# Tuning a minibinder against a DUF2960 protein

The target was a DUF2960 domain-containing protein from Vibrionaceae: MSRTIIYTYKNEEKTLTFSYSQYHTIHEAVAAAEGIDLRQYLKMEQQVEAVSSGSKAVRDFRDSHFRKLGFGKITLAKKENRGIGEK

The starting design was a 67-residue minibinder: NELEELLEELGEGALRSIRLWRDLYRDFMRIIREILRNNPGADRERARRAIRFFREFMREQIAKLRQ

Co-folded model of the target and the binder:
């Protein structure tokens, strides 16, 4: 099932349709759409995860890196009920 | 002029890659230090292994750029 991401890249708001069968996270999806290779970064993210006792450190590390890459907000658009108004 | 000499030796693309890796390492070290500071029971040996992993990885990437 496809979902829509709304994100800002270099001060331009964009949308992207993706599937979780193709990407594990919305961050991976938008990076691929902008031609950015995350494989080396993800190795470092995994090291942060292994040291941390929670998810805050990983989120802070990721947010800092994506901001330096030129991203602003990255959000998942709300799902819509497709043609099933009653029920 | 030191930057200009490095650019001529390594090229602009390689230098840009080195800057990105340096910035990533700074963020990595900041975060690791915060973890250790905020969690007295944190696994310091695991943190050392993570830092060593990053430094060895960086050395390998820089060596590839200088080939």
């Amino acid at each position: 099932m496809s979902r829509t991401i709304i994100y800002t890249y270099k001060n331009e708001e964009k949308t992207l349709t993706f599937s979780y069968s193709q990407y594990h996270t919305i961050h991976e999806a938008v990076a691929a759409a902008e031609g950015i290779d995350l494989r080396q970064y993800l190795k470092m993210e995994q090291q942060v995860e292994a040291v941390s006792s929670g998810s805050k450190a990983v989120r802070d590390f990721r947010d800092s890196h994506f901001r330096k890459l030129g991203f602003g907000k990255i959000t998942l658009a709300k799902k819509e009920n497709r043609g099933i108004g009653e029920k | 002029n030191e930057l200009e000499e490095l650019l001529e030796e390594l090229g602009e693309g390689a230098l840009r890659s080195i800057r990105l890796w340096r910035d990533l390492y700074r963020d990595f070290m900041r975060i690791i230090r915060e973890i250790l500071r905020n969690n007295p029971g944190a696994d310091r040996e695991r943190a050392r292994r993570a830092i060593r992993f990053f430094r060895e990885f960086m050395r390998e990437q820089i060596a590839k750029l200088r080939q």

The target site was mostly helical, offering nonpolar surface at Met44, Val48, Val51, Ala57 and Phe61 alongside polar residues such as Gln47, Asp60, Ser64 and Lys68. The binder met it with helices 2 and 3.

All structures here were computed rather than measured, so read every effect on binding as a prediction.

## 1. I31Y

I31Y was likely a major setback. Binder Ile31, on helix 2, had rested against target Ala57, Asp60 and Phe61. With tyrosine there, the binder could not be placed reliably, suggesting that the ring was too bulky for this spot.

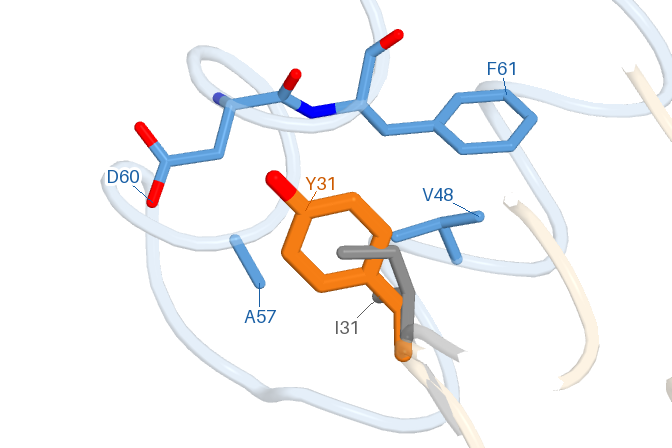
I31Y with target Val48, Ala57, Asp60 and Phe61; the old side chain is gray, the new one orange and target residues blue. These views use one predicted model apiece and draw its polar contacts as dashes; the discussion ignores those that don't recur across predictions.

## 2. F28E

With F28E, predicted binding weakened sharply. Phe28 on binder helix 2 had nestled against target Gln47, Val48 and Phe61, and the mutant yielded no trustworthy complex. Burying a carboxylate on that largely nonpolar patch would probably be costly.

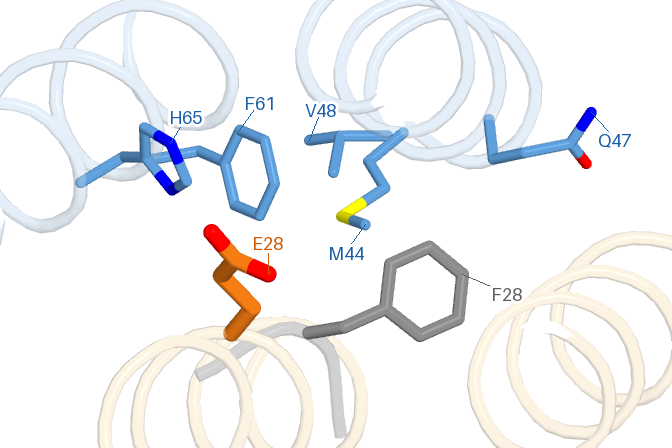
F28E with target Met44, Gln47, Val48, Phe61 and His65.

## 3. F53R and F57E

Following F53R and F57E, the target was expected to be bound far more weakly than by the starting design. Both phenylalanines, on binder helix 3, had covered target Met44, and neither replacement did. Binder Glu57 formed a salt bridge with target Lys43, apparently too little to repay the lost hydrophobic packing.

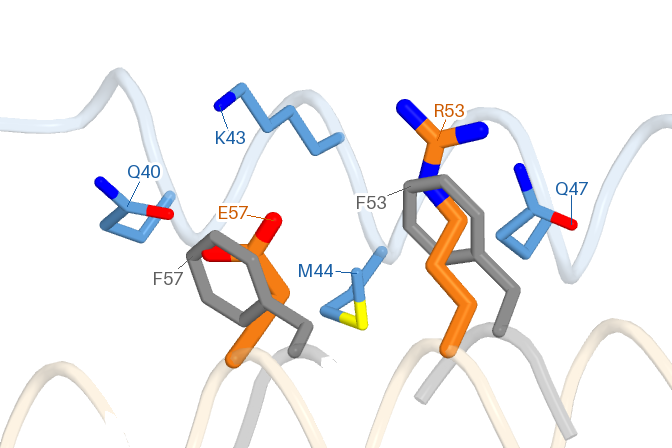
F53R and F57E with target Gln40, Lys43, Met44 and Gln47.

## 4. A50H

The A50H mutant was predicted to bind much less avidly than the starting design. On binder helix 3, Ala50 had touched target Gln47; histidine hydrogen-bonded to it and reached target Val51. However, binder Phe28 lost target Phe61 and binder Ile35 lost target Ala57, as though the larger side chain had unseated helix 2.

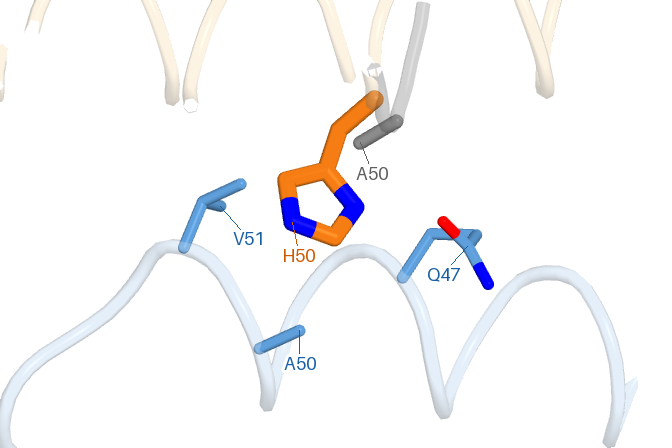
A50H with target Gln47, Ala50 and Val51.

## 5. I35A

The binder with I35A was expected to bind less avidly than the starting design. Its Ile35, on helix 2, had spanned target Val51, Ser52 and Ala57. Alanine only grazed Val51, and was probably too short to fill the space.

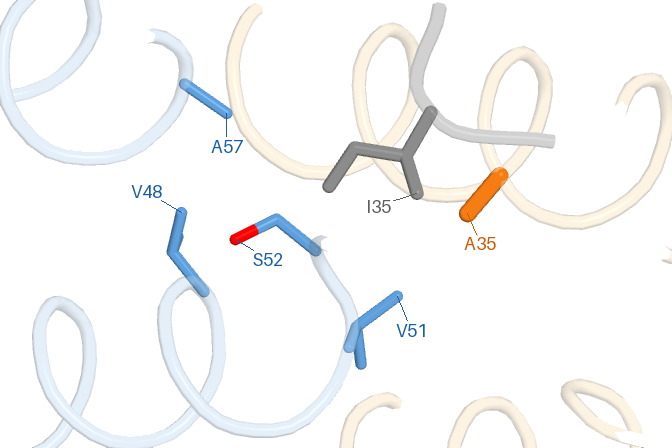
I35A with target Val48, Val51, Ser52 and Ala57.

## 6. D23L and F28H

Introducing D23L and F28H greatly decreased predicted affinity, leaving no dependable bound structure. On binder helix 2, Asp23 had lain against target Lys68. Placing a more polar ring near target Val48 and Phe61 may have echoed F28E, but the two mutations' effects could not be separated.

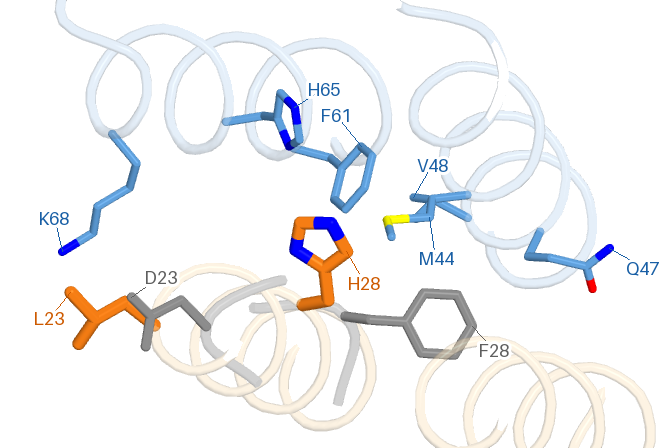
D23L and F28H with target Gln47, Val48, Phe61 and Lys68.

## 7. F54D

F54D was likely a large step backward. Aspartate on binder helix 3 still touched target Met44, as phenylalanine had, but a charged group is presumably a poor partner for methionine. Binder Arg46 also lost its hydrogen bond to target Gln47.

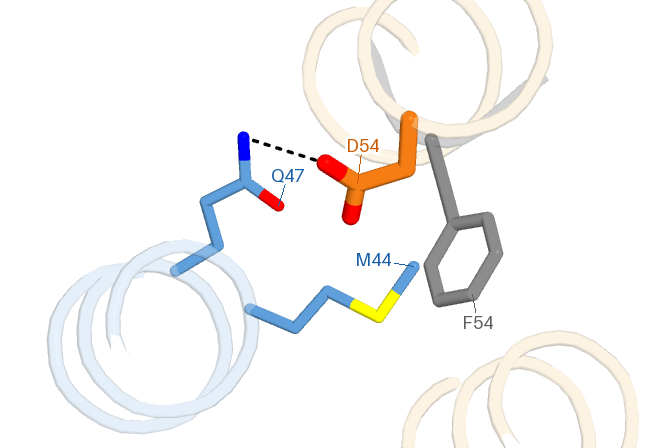
F54D with target Met44 and Gln47.

## 8. D27E and R46S

With D27E and R46S, modelled binding fell steeply. Asp27 on binder helix 2 had touched target Phe61, hydrogen-bonded to Ser64 and formed a salt bridge with Lys68. Arg46 on binder helix 3 had hydrogen-bonded to target Gln47 and lain across Ala50 and Val51. Serine probably lacked that reach, though the mutant's placement was too uncertain to tell.

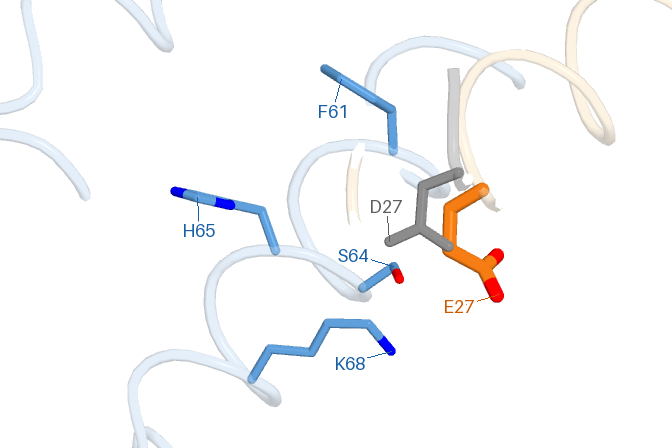
D27E with target Phe61, Ser64, His65 and Lys68.

## 9. D27I

Following D27I, the target was predicted to be bound better than by the starting design. Binder Ile27 gave up aspartate's hydrogen bond and salt bridge and leaned on target Phe61 and Ser64, while binder Arg30 took over hydrogen bonding to that serine. A nonpolar neighbor plausibly suited Phe61 better than a charge. This became the best design so far, and D27I was carried forward.

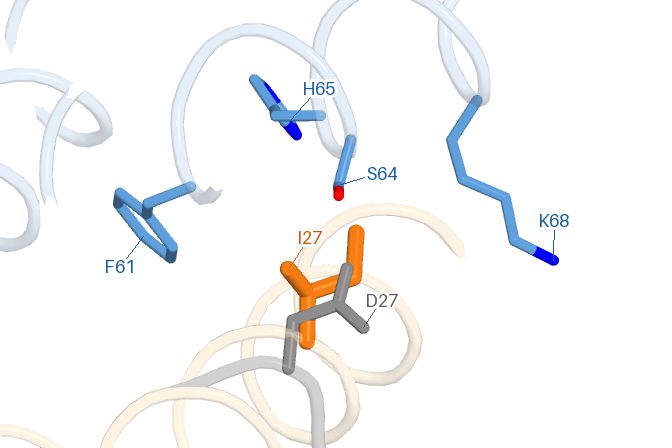
D27I with target Phe61, Ser64, His65 and Lys68.

## 10. R46T and A47Y

The R46T and A47Y mutant was expected to bind far less avidly than the best design so far. On binder helix 3, Tyr47 pressed against target Val51, which alanine had only brushed, and hydrogen-bonded to its backbone. But binder Thr46 lacked arginine's hydrogen bond to target Gln47, and binder Phe28 lost target Gln47 and Phe61. Those losses apparently outweighed the gain.

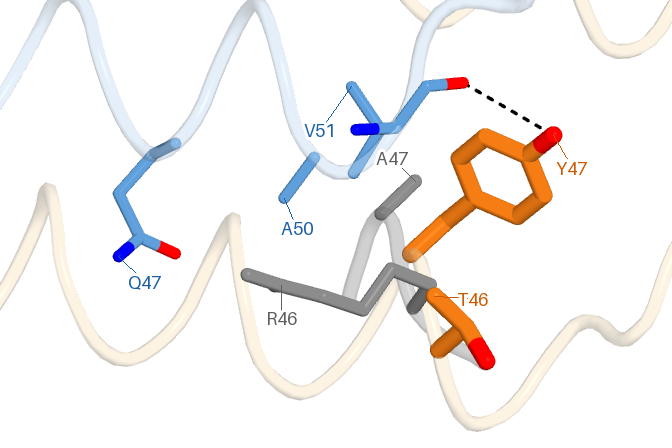
R46T and A47Y with target Gln47, Ala50 and Val51.

## 11. L20W and I35Y

The binder with L20W and I35Y was predicted to bind much less avidly than the best design so far. On its helix 2, Trp20 made fuller contact with target Leu69 than leucine had, while binder Tyr35 kept target Val51 and Ser52 but lost Ala57. Binder Phe28 also left target Gln47, hinting that the added bulk disturbed the fit.

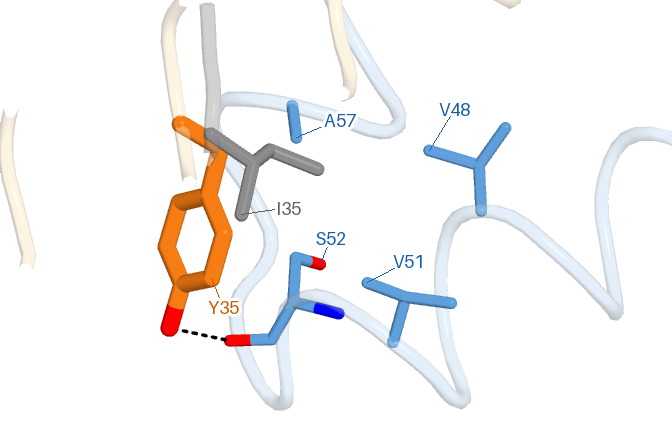
I35Y with target Val48, Val51, Ser52 and Ala57.

## 12. F54L

Introducing F54L sharply decreased computed affinity. Binder Leu54 still met target Met44, but neighboring binder Phe53 no longer did. Hydrophobicity alone seemed insufficient at position 54; the ring may have helped organize the packing around the methionine.

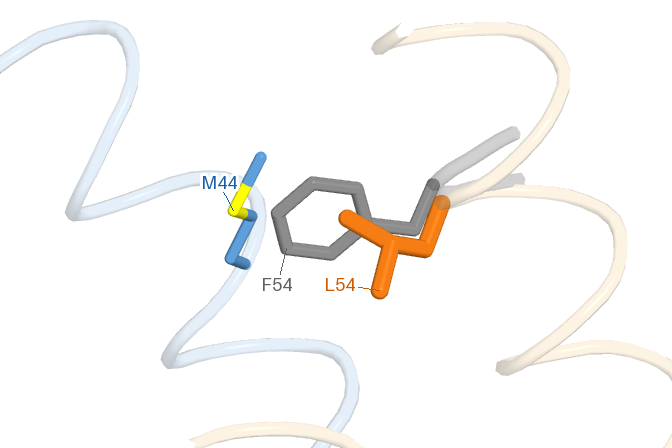
F54L with target Met44.

## 13. L24H and F53L

L24H with F53L was likely a severe setback. Leu24 on binder helix 2 had sat among target Tyr41, Met44, Phe61 and His65, and binder Phe53 against target Met44 and Gln47. No convincing complex emerged. A polar histidine in that pocket, the missing phenyl ring, or both could have been responsible.

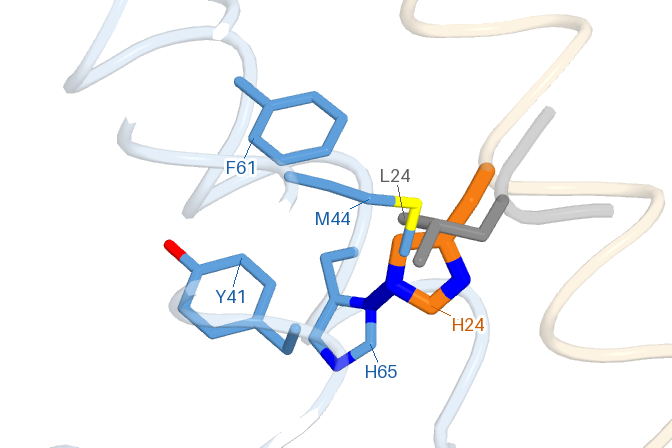
L24H with target Tyr41, Met44, Phe61 and His65.

## 14. R22I and I31V

With R22I and I31V, predicted binding improved. On binder helix 2, position 22 made no lasting target contact before or after. Binder Val31 kept target Ala57 and Phe61 while releasing Asp60, and binder Asp23 and Phe53 picked up target Lys68 and Lys43, respectively. The smaller valine may have let the helix settle, although neither mutation was tested alone. Both joined D27I in the best design so far.

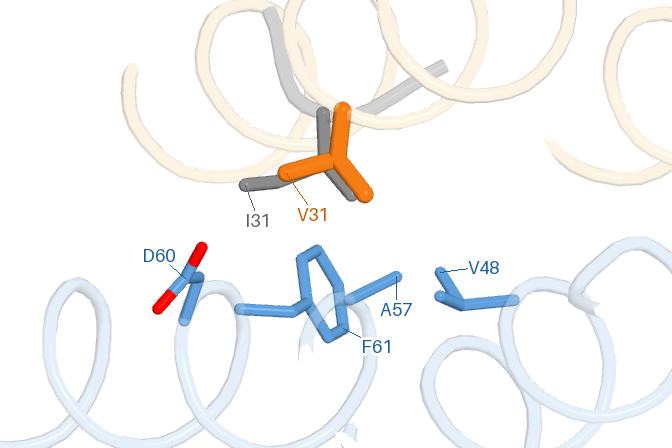
I31V with target Val48, Ala57, Asp60 and Phe61.

## 15. L6I and N39D

Following L6I and N39D, the target was expected to be bound far more weakly than by the best design so far. Position 6, on binder helix 1, stayed off the interface. In a binder loop, Asp39 hydrogen-bonded to the side chain and backbone of target Ser53, which asparagine had scarcely reached. Binder Leu20 and Asp23 lost target His65 and Lys68, respectively, but the contacts did not clearly explain so large a drop.

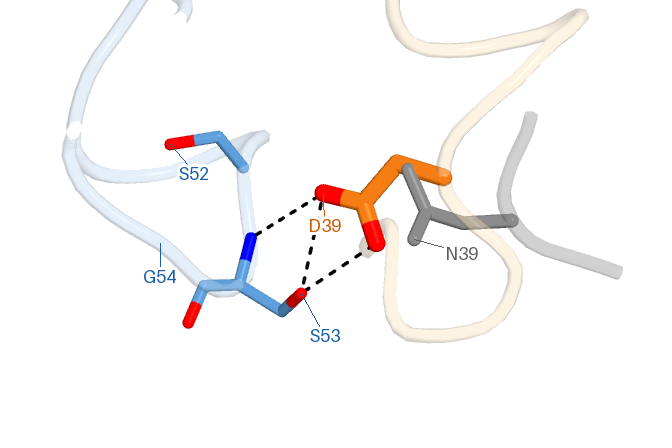
N39D with target Ser52, Ser53 and Gly54.

## 16. F28Y and F53M

The F28Y and F53M mutant was predicted to bind less avidly than the best design so far. Binder Tyr28 retained phenylalanine's partners and added target Met44, whereas binder Met53 kept target Gln47 but lost Lys43 and Met44. Binder Val31 and Ile32 also slipped off target Ala57 and Val51, respectively. Either mutation could have loosened the fit.

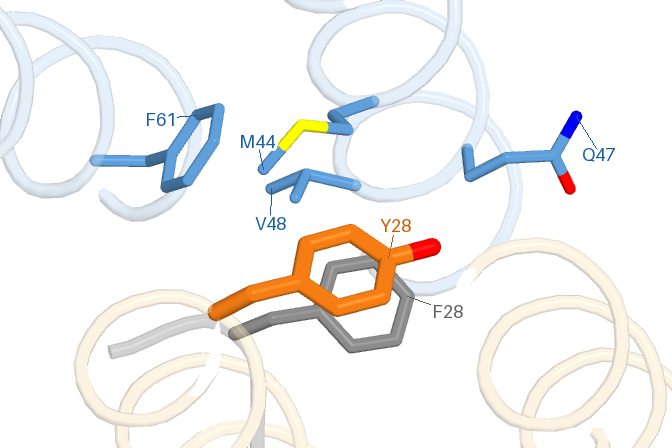
F28Y with target Met44, Gln47, Val48 and Phe61.

## 17. F54Y

The binder with F54Y was expected to bind less avidly than the best design so far. Its Tyr54 stayed against target Met44, which binder Phe28 now also touched, so the contacts offered no clear explanation. Perhaps retaining the ring limited the harm, while the hydroxyl was awkward to accommodate.

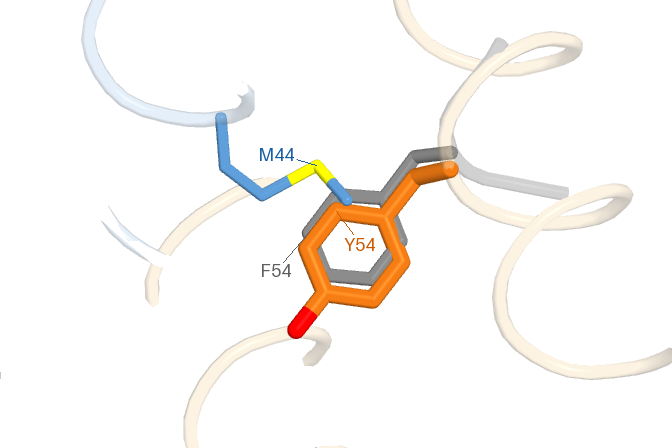
F54Y with target Met44.

## The final design

The best design overall carried R22I, D27I and I31V, and was predicted to bind far better than the start: NELEELLEELGEGALRSIRLWIDLYRIFMRVIREILRNNPGADRERARRAIRFFREFMREQIAKLRQ

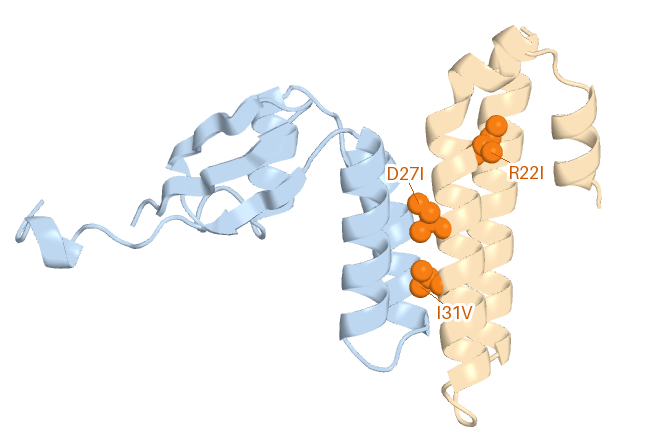
The final complex, with the target pale blue, the binder pale orange and the side chains from R22I, D27I and I31V as orange spheres.

## What this target wants

The predictions favored a closely fitted hydrophobic face. On binder helix 2, that meant leucine at 24 and phenylalanine at 28 around target Phe61, with isoleucine preferred over aspartate at 27. Position 31 suited a compact branched side chain, with valine favored when paired with R22I, and isoleucine at 35 reached from target Val51 to Ala57.

On binder helix 3, the predictions favored phenylalanines at 53, 54 and 57 around target Met44, with the clearest evidence at 54, and a small residue at 50. Binder Arg30 and Arg46 supplied hydrogen bonds to target Ser64 and Gln47, respectively.

The models argued against charges on the nonpolar patch, bulky rings at binder positions 31 and 50, and trimming position 35 to alanine. New hydrogen bonds or salt bridges were generally a poor trade when existing packing was lost.